The target was a bacterial protein of the HdeA/HdeB family, a group known for chaperones that protect other proteins from acid stress. Its site centred on an acidic helix near the C-terminus, bordered by neighbouring helices and loops. The binder was a 113-residue nanobody, numbered here sequentially along its chain. All structures and binding changes were computed, and none was measured in the lab.

Target sequence: MKSKILTGLLLAAISLPAYTATVRMMGAGNVTCKEWTQLRTSMEYFSVGNWVLGFLSSTAWNTGKDILSAKKADTLFGAVDEFCSKETDQSIADAAVELADQLLDKASTQ

Starting nanobody: DVQLQASGGGSVQAGGSLRLSCVASQNIQSFLFLGWYRQVPGSQRERVALIAGGRIIYAGSVEGRFTISRDNAKNSIYLQMNNLKPEDSAVYYCRATSEDAYWGQGTQVTVSS

Backbone model:
């Protein structure tokens, strides 16, 4: 008697979405816009600002677009200030994403 | 070249719902950012929602009412718009961003009071 046949059940393949996971973010990206504005006033924003610069530098590297050409850090921090004035409950990471998206848009030949 | 086809706009009364769709001609997993913008005549386009990897950003004016999502298998991005208000009336554009930025042709949303 063929006992080997008992294990031959084929499991149905389930097609799952290729992208279902969130990824961890480390560092000052979770600082809130409210906190950023306070740090700007007290001149204690440099470590948080450097997180933004690192994000934008990585964006430039990954895309091959020189989106930071002729940009000064203070100008970029001013853009974060503008975002945070409108979105006080959001984070520096949110500001960095929008700023990167804007810089890539301006780098495109429209 | 990347083509984005937006659809799902229309007219609805205040408090109603609409679902916008955007189908890309290429694999949407290759983009850094995916999103929806809107434009009212005489104004610049404004961000409604963006997906950046595992992070989603909404404009404060739509948070809690709108939901952006994606379906990688269908190369599609969606915007579910609930509790619509007259101030949500605009042309809605989908967008995909990598080394270059690409825009859909837009779909009109009109919310009447």
């Amino acid at each position: 008697m063929k006992s080997k046949i008992l294990t031959g059940l084929l499991l149905a393949a389930i097609s799952l979405p290729a992208y279902t996971a969130t990824v961890r973010m480390m560092g000052a990206g979770n600082v809130t816009c409210k906190e950023w504005t306070q740090l700007r006033t007290s001149m204690e924003y440099f470590s948080v600002g450097n997180w933004v610069l690192g994000f934008l530098s990585s964006t430039a590297w990954n895309t091959g677009k020189d989106i930071l050409s002729a940009k000064k850090a203070d100008t970029l921090f001013g853009a974060v200030d503008e975002f945070c004035s409108k979105e006080t409950d959001q984070s520096i990471a949110d500001a960095a994403v929008e700023l990167a998206d804007q810089l890539l848009d301006k780098a495109s030949t429209q | 070249d990347v083509q984005l086809q937006a659809s799902g706009g229309g007219s609805v009364q205040a408090g109603g719902s609409l679902r916008l769709s955007c189908v890309a001609s290429q694999n949407i997993q290759s983009f850094l950012f995916l999103g929806w913008y809107r434009q009212v005549p005489g104004s610049q386009r404004e961000r409604v929602a963006l997906i950046a990897g595992g992070r989603i950003i909404y404009a404060g004016s739509v948070e809690g009412r709108f939901t952006i999502s994606r379906d990688n298998a269908k190369n599609s991005i969606y915007l579910q718009m609930n509790n619509l208000k007259p101030e949500d009336s605009a042309v809605y554009y989908c967008r995909a961003t990598s080394e270059d930025a690409y825009w859909g042709q837009g779909t009109q949303v009109t919310v009447s009071s």

Round 1 paired L50->M in CDR2 with T97->I in CDR3, and this variant was predicted to bind far less strongly than the starting design. Binder L50 had rested against target D101, while binder T97 had hydrogen-bonded to that aspartate and touched target L104. Isoleucine has no hydroxyl to offer a carboxylate, which may have mattered, but the variant could not be placed reliably and neither mutation was isolated.

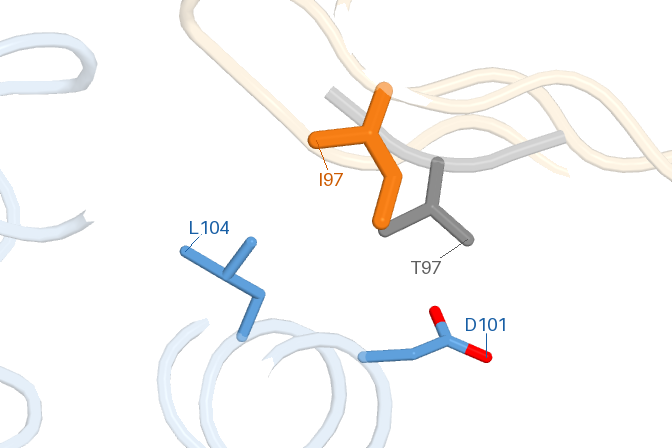
T97->I near target D101 and L104, with the old side chain gray, the new one orange and target residues blue. The close-ups each come from a single predicted structure, whose polar contacts are dashed; the text counts only contacts that most of the models share.

In round 2, F33->N in CDR1 together with T97->M appeared, in the model, to impair binding severely. Binder F33 had covered target V97, A100 and D101, so the pair removed an aromatic surface as well as the threonine hydroxyl. Again no trustworthy complex emerged to separate their effects.

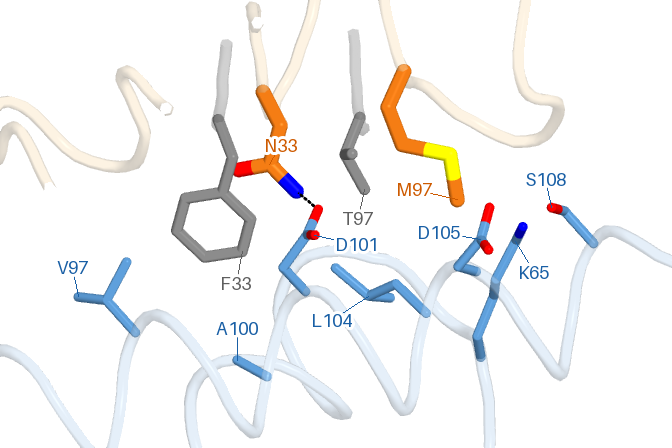
F33->N and T97->M with target residues including V97, A100, D101 and L104.

Round 3 brought G53->R in CDR2, a predicted gain for binding, and the variant became the best design so far. The glycine had grazed target Y19, and the arginine only brushed target A21 and V23. Elsewhere, binder F33 reached target L104 and binder R55 lost its hydrogen bond to target S91. Added positive charge might suit an acidic site, but these faint contacts did not explain the gain.

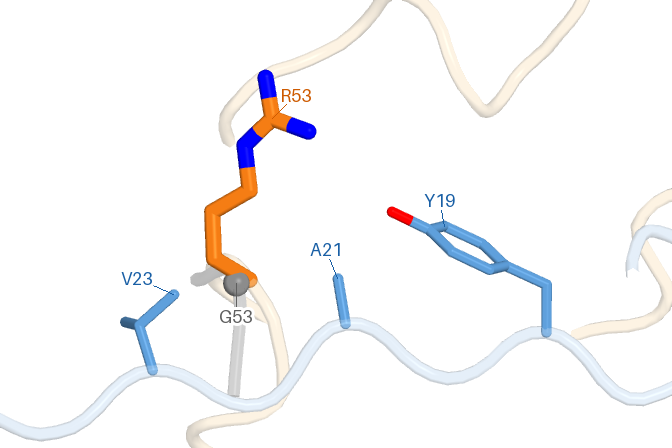
G53->R beside target Y19, A21 and V23.

With Q29->D in CDR1, round 4, predicted binding held steady versus the best design so far. Neither side chain made a lasting contact with the target, which probably explained why a new charge made so little difference. The mutation was not kept.

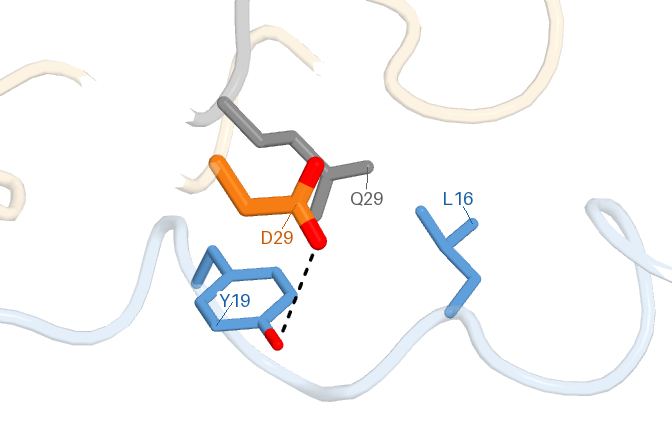
Q29->D with target L16 and Y19.

Had round 5's T97->S been adopted, the target would be expected to be held more weakly. Serine preserved the hydrogen bond to target D101 but lost the contact with target L104. Binder A101 also lost its backbone hydrogen bond to target S108, and new bonds to target V23, S91 and K65 did not compensate. Threonine seemed to do two jobs, its hydroxyl serving the aspartate and its methyl group the leucine.

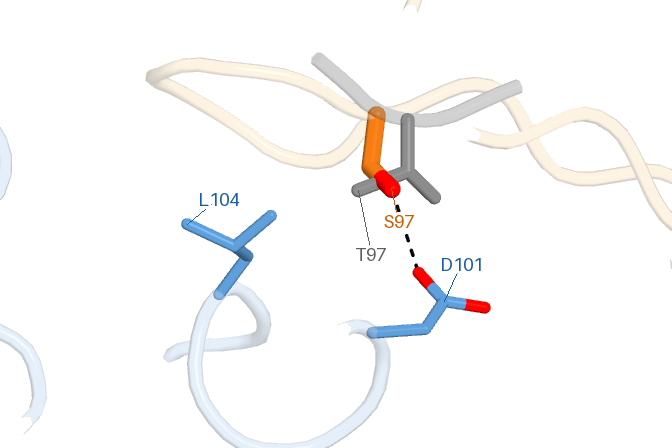
T97->S next to target D101 and L104.

Round 6 combined the reversion R53->G with S98->A in CDR3, giving a variant predicted to bind less strongly. The restored glycine had no stable contact, while alanine skimmed target T63 and L104 much as serine had. Binder R55 regained its bond to target S91, and binder A101 lost its bond to target S108. The result fitted the earlier benefit of R53, although S98->A could have contributed.

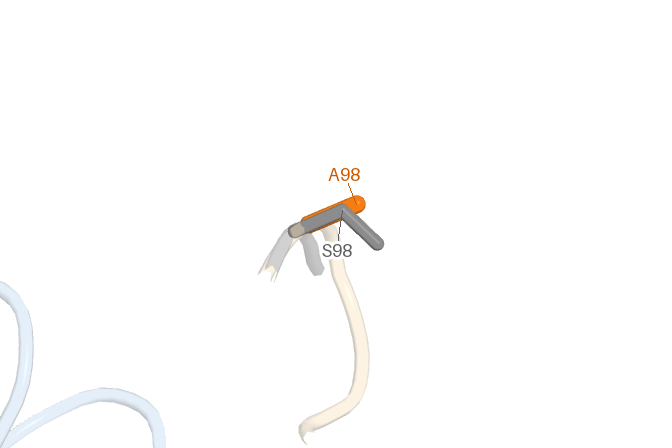
S98->A, with no target residue close enough to be drawn.

In round 7, Q29->D with F33->V appeared to have no real effect on modelled binding, and the pair was set aside. Binder D29 came just within reach of target T20. Valine kept the contact with target D101 but gave up those with target V97, A100 and L104, while binder I57 gained one with target F83. The large ring at binder position 33 thus looked dispensable.

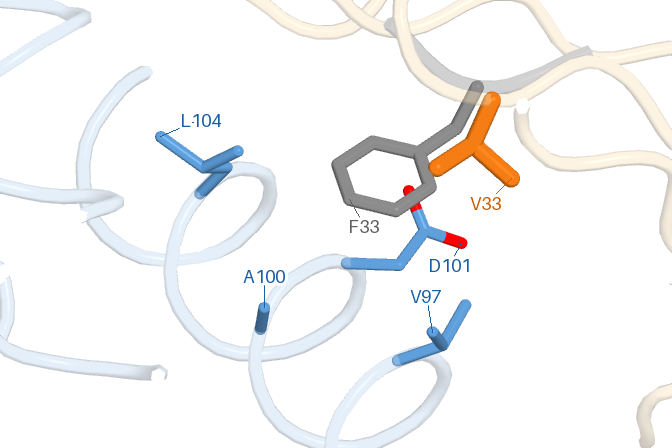
F33->V facing target V97, A100, D101 and L104.

E99->N in CDR3, round 8, was computed to be binding-neutral and was not carried forward. The glutamate had leaned against target K65 without forming a salt bridge, and asparagine kept that contact and added target T63. The negative charge here was evidently contributing little.

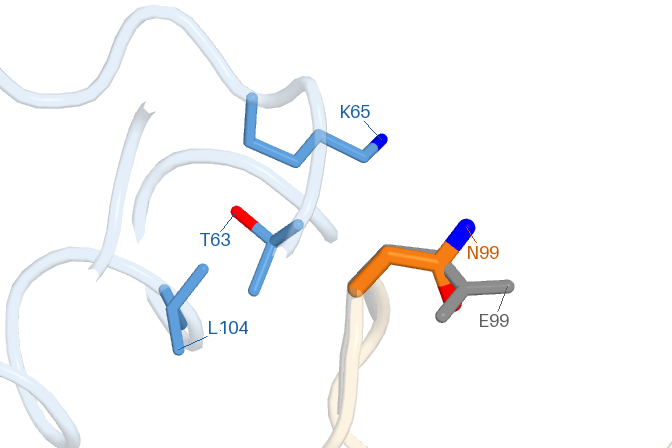
E99->N near target T63, K65 and L104.

With R55->D in CDR2, round 9, predicted binding deteriorated sharply. The arginine had formed a salt bridge with target D94, and the variant had no dependable placement on the target. Reversing the charge presumably turned that attraction into repulsion between carboxylates.

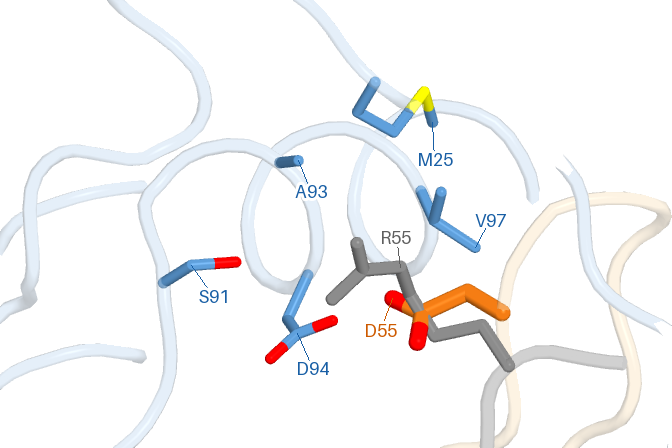
R55->D with target residues including S91, A93, D94 and V97.

Round 10 introduced L32->Q in CDR1 and R53->K, with which the target was expected to be held more weakly. Glutamine sat more firmly against target T63 than leucine had, but lysine lost the arginine's light contacts with target A21 and V23. New contacts elsewhere, including a backbone hydrogen bond between binder G54 and target V23, did not rescue the variant. Positive charge alone may not have been enough at binder position 53, though the glutamine could equally have been responsible.

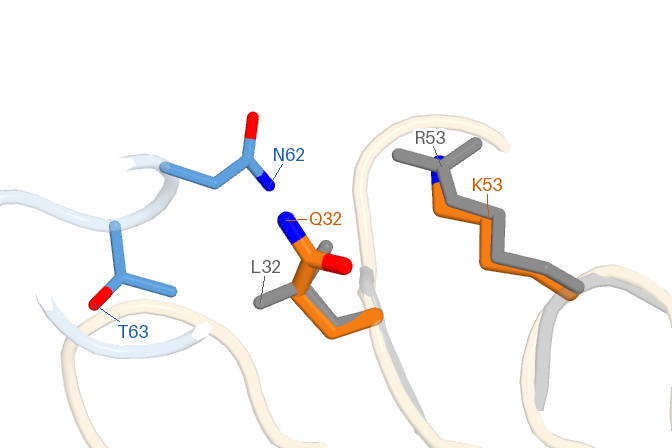
L32->Q and R53->K, with the old binder laid onto the new pose and target N62 and T63 drawn.

The round 11 variant, carrying F33->V and the CDR3 mutation R95->H, was predicted to bind more strongly and became the best design so far. Valine again touched only target D101. Binder R95 had formed salt bridges with target D101 and D105, whereas histidine lay against D101 and hydrogen-bonded to it. Binder D100 meanwhile gained hydrogen bonds to target T109 and a contact with target Q110.

Giving up salt bridges was therefore not necessarily costly. The smaller side chains may have let CDR3 settle against the target's C-terminal tail. The neutral result with F33->V in round 7 pointed towards the histidine, but R95->H was never tested alone.

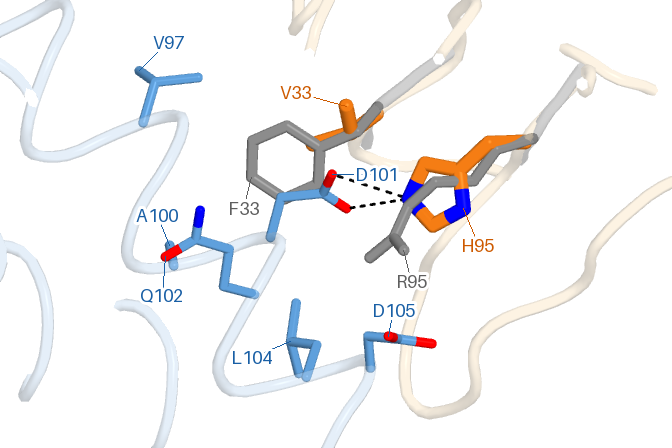
F33->V and R95->H with target residues including V97, D101, L104 and D105.

In round 12, L50->Y with A59->K, both in CDR2, appeared to impair predicted binding greatly. Leucine had only skirted target E98 and D101, whereas tyrosine pressed against target V97 and E98 and hydrogen-bonded to the E98 backbone. Lysine, like alanine, hardly reached target E87. The added contacts did not account for the loss, although a bulky ring might have crowded the helix.

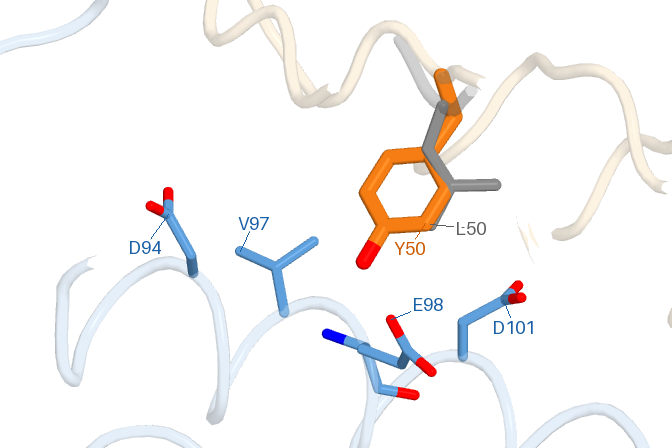
L50->Y against target D94, V97, E98 and D101.

Round 13's CDR2 pair, G54->I and Y58->M, was a large predicted loss and yielded no credible binding arrangement. Both original residues had hydrogen-bonded through their backbones, binder G54 to target T22 and binder Y58 to target Q90. Such bonds depend on loop shape, which a branched side chain in place of glycine could have disturbed, but the two mutations could not be separated.

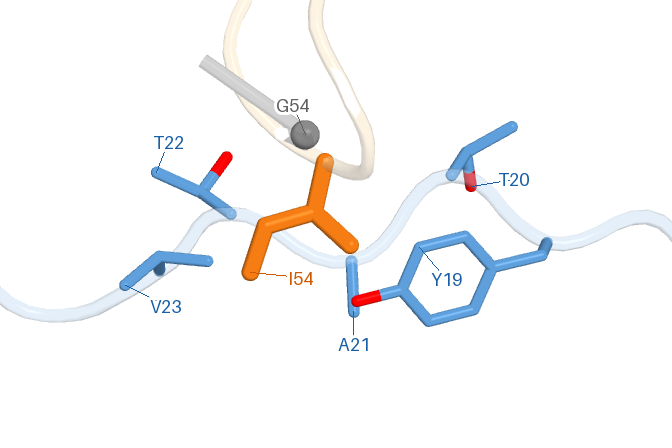
G54->I, with the variant laid onto the earlier design's pose beside target residues Y19 to V23.

With A101->Y in CDR3, round 14, modelled binding fell far below that of the best design so far. Binder A101 had nestled against target D105 and made a backbone hydrogen bond to target S108. The variant's position on the target was uncertain, but the likely reading was that this spot had room for a methyl group and not for a ring.

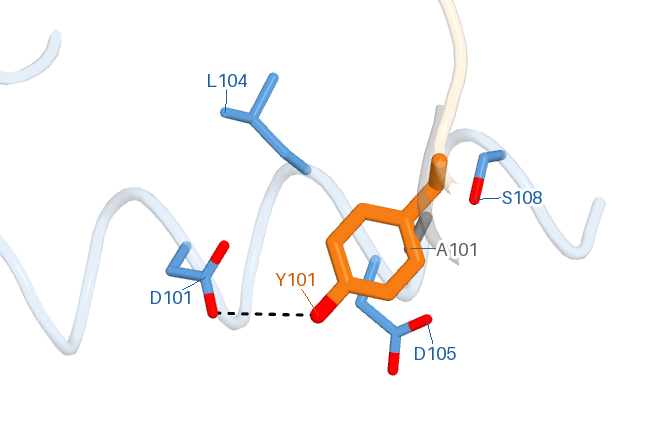
A101->Y near target D101, L104, D105 and S108.

Under round 15's G54->M and E99->D, the target was expected to be held much more weakly. Methionine spread across target A21, T22 and V23, but the glycine's backbone bond to T22 was gone. Aspartate stayed against target K65 and added a backbone bond to it, while binder D100 lost its salt bridge to that lysine. Either lost interaction might have outweighed the new contacts.

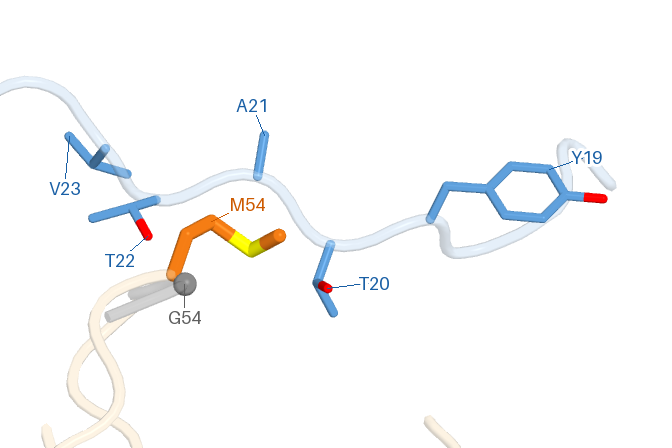
G54->M alongside target residues Y19 to V23.

The round 16 variant, Q29->D with S98->N, was predicted to bind more strongly and became the best design so far. Binder position 29 still had no regular partner, and asparagine only grazed target T63 and L104, as serine had, so the contacts offered no explanation. Since Q29->D had been neutral on an earlier design, an effect of asparagine on CDR3 shape was plausible but unproven.

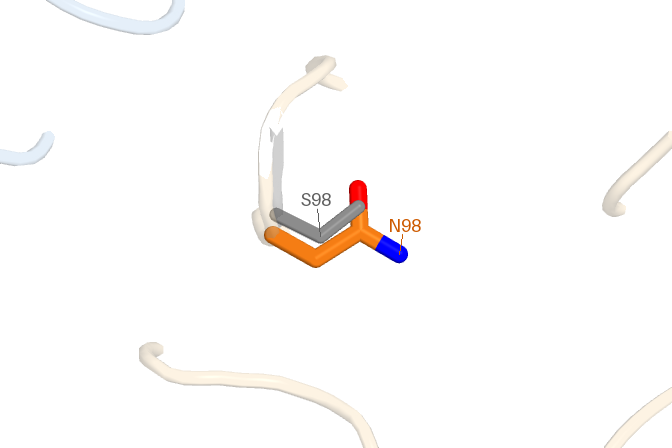
S98->N, with no target residue near enough to be shown.

L32->E, round 17, appeared in the calculations to impair binding heavily. Leucine had lightly touched target T63 and L104, whereas glutamate lay against both, reached target T59 and hydrogen-bonded to target N62. Despite further new contacts from binder L50 and R53, binder I57 lost target F83, binder E99 lost target T63, and the salt bridge from binder D100 to target K65 broke. Drawing a charge into a partly nonpolar patch may have shifted the whole nanobody unfavourably.

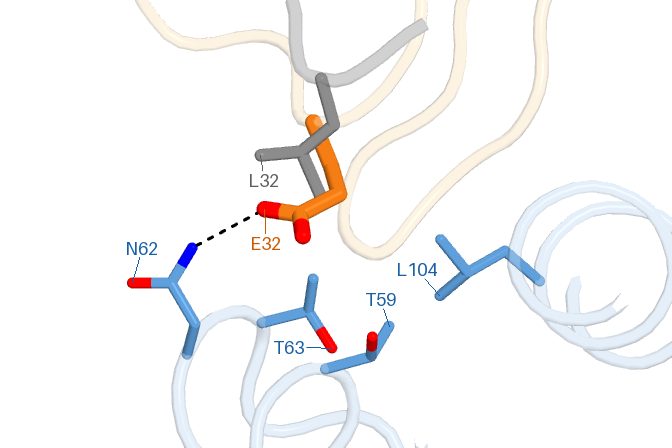
L32->E among target T59, N62, T63 and L104.

Round 18's A52->P in CDR2 was a predicted loss for binding. Both residues sat against target V97, so the contacts did not reveal a cause. Proline restricts the backbone and lacks an amide hydrogen, which may have strained the loop.

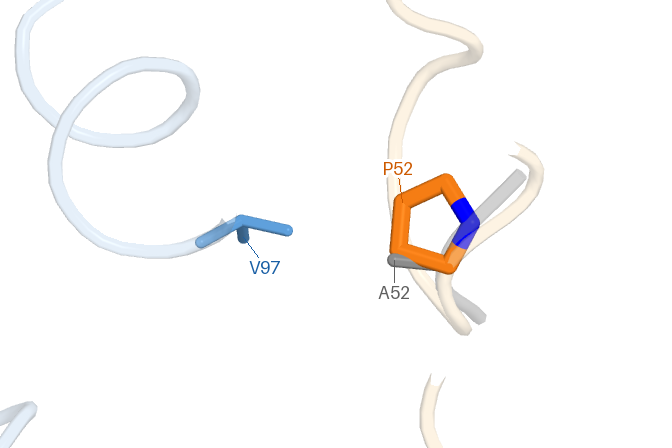
A52->P against target V97.

With D100->Y in CDR3, round 19, predicted binding deteriorated. The aspartate had linked two parts of the target through a salt bridge to K65, a hydrogen bond to the T109 backbone and a contact with Q110. Tyrosine merely rested against K65, suggesting that this position needed a compact carboxylate more than extra surface.

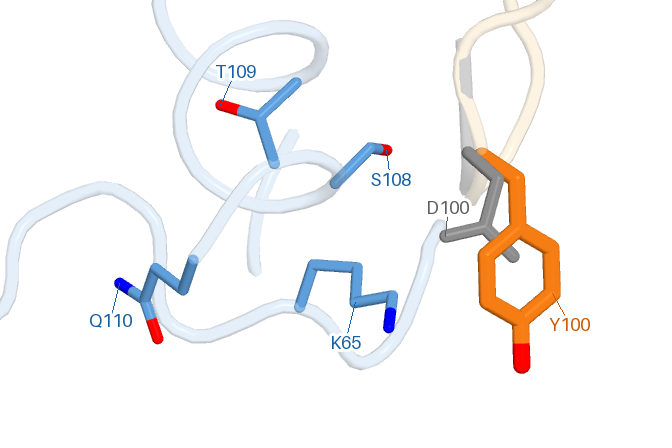
D100->Y with target K65, S108, T109 and Q110.

The overall best was the round 16 design, carrying Q29->D, F33->V, G53->R, R95->H and S98->N. It was predicted to bind far better than the start, with moderate confidence in the modelled interface.

Final nanobody: DVQLQASGGGSVQAGGSLRLSCVASQNIDSFLVLGWYRQVPGSQRERVALIARGRIIYAGSVEGRFTISRDNAKNSIYLQMNNLKPEDSAVYYCHATNEDAYWGQGTQVTVSS

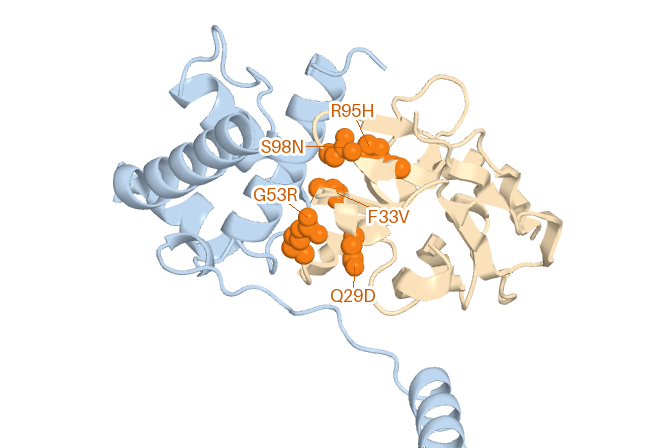
The whole final complex, with the target pale blue, the binder pale orange and side chains that differ from the start as orange spheres.

Overall, the predictions favoured a binder that met the target's acidic helix with hydrogen-bond donors and well-placed positive charges. Target D101 was the hub, bonded by binder Y37, H95 and T97, and threonine was preferred there, apparently because it also reached target L104. Binder R55 paired with target D94, and binder R47, never varied, with target E87 and E98. Binder A52 and I57 supplied modest nonpolar cover for target V97. At the edge, the models preferred aspartate at binder position 100 for target K65 and the tail, a small residue at 101, and arginine over glycine at 53. Binder positions 29 and 33 tolerated change, as did 99 with asparagine.

The predictions disfavoured acidic residues at binder positions 32 and 55, proline at 52, and tyrosine at 100 or 101. Variants that replaced binder G54 or L50, or put a purely nonpolar residue at binder position 97, also fared poorly, though always alongside a second mutation. Extra contacts alone were a poor guide, and the models generally favoured keeping the existing polar pairings with side chains small enough to fit.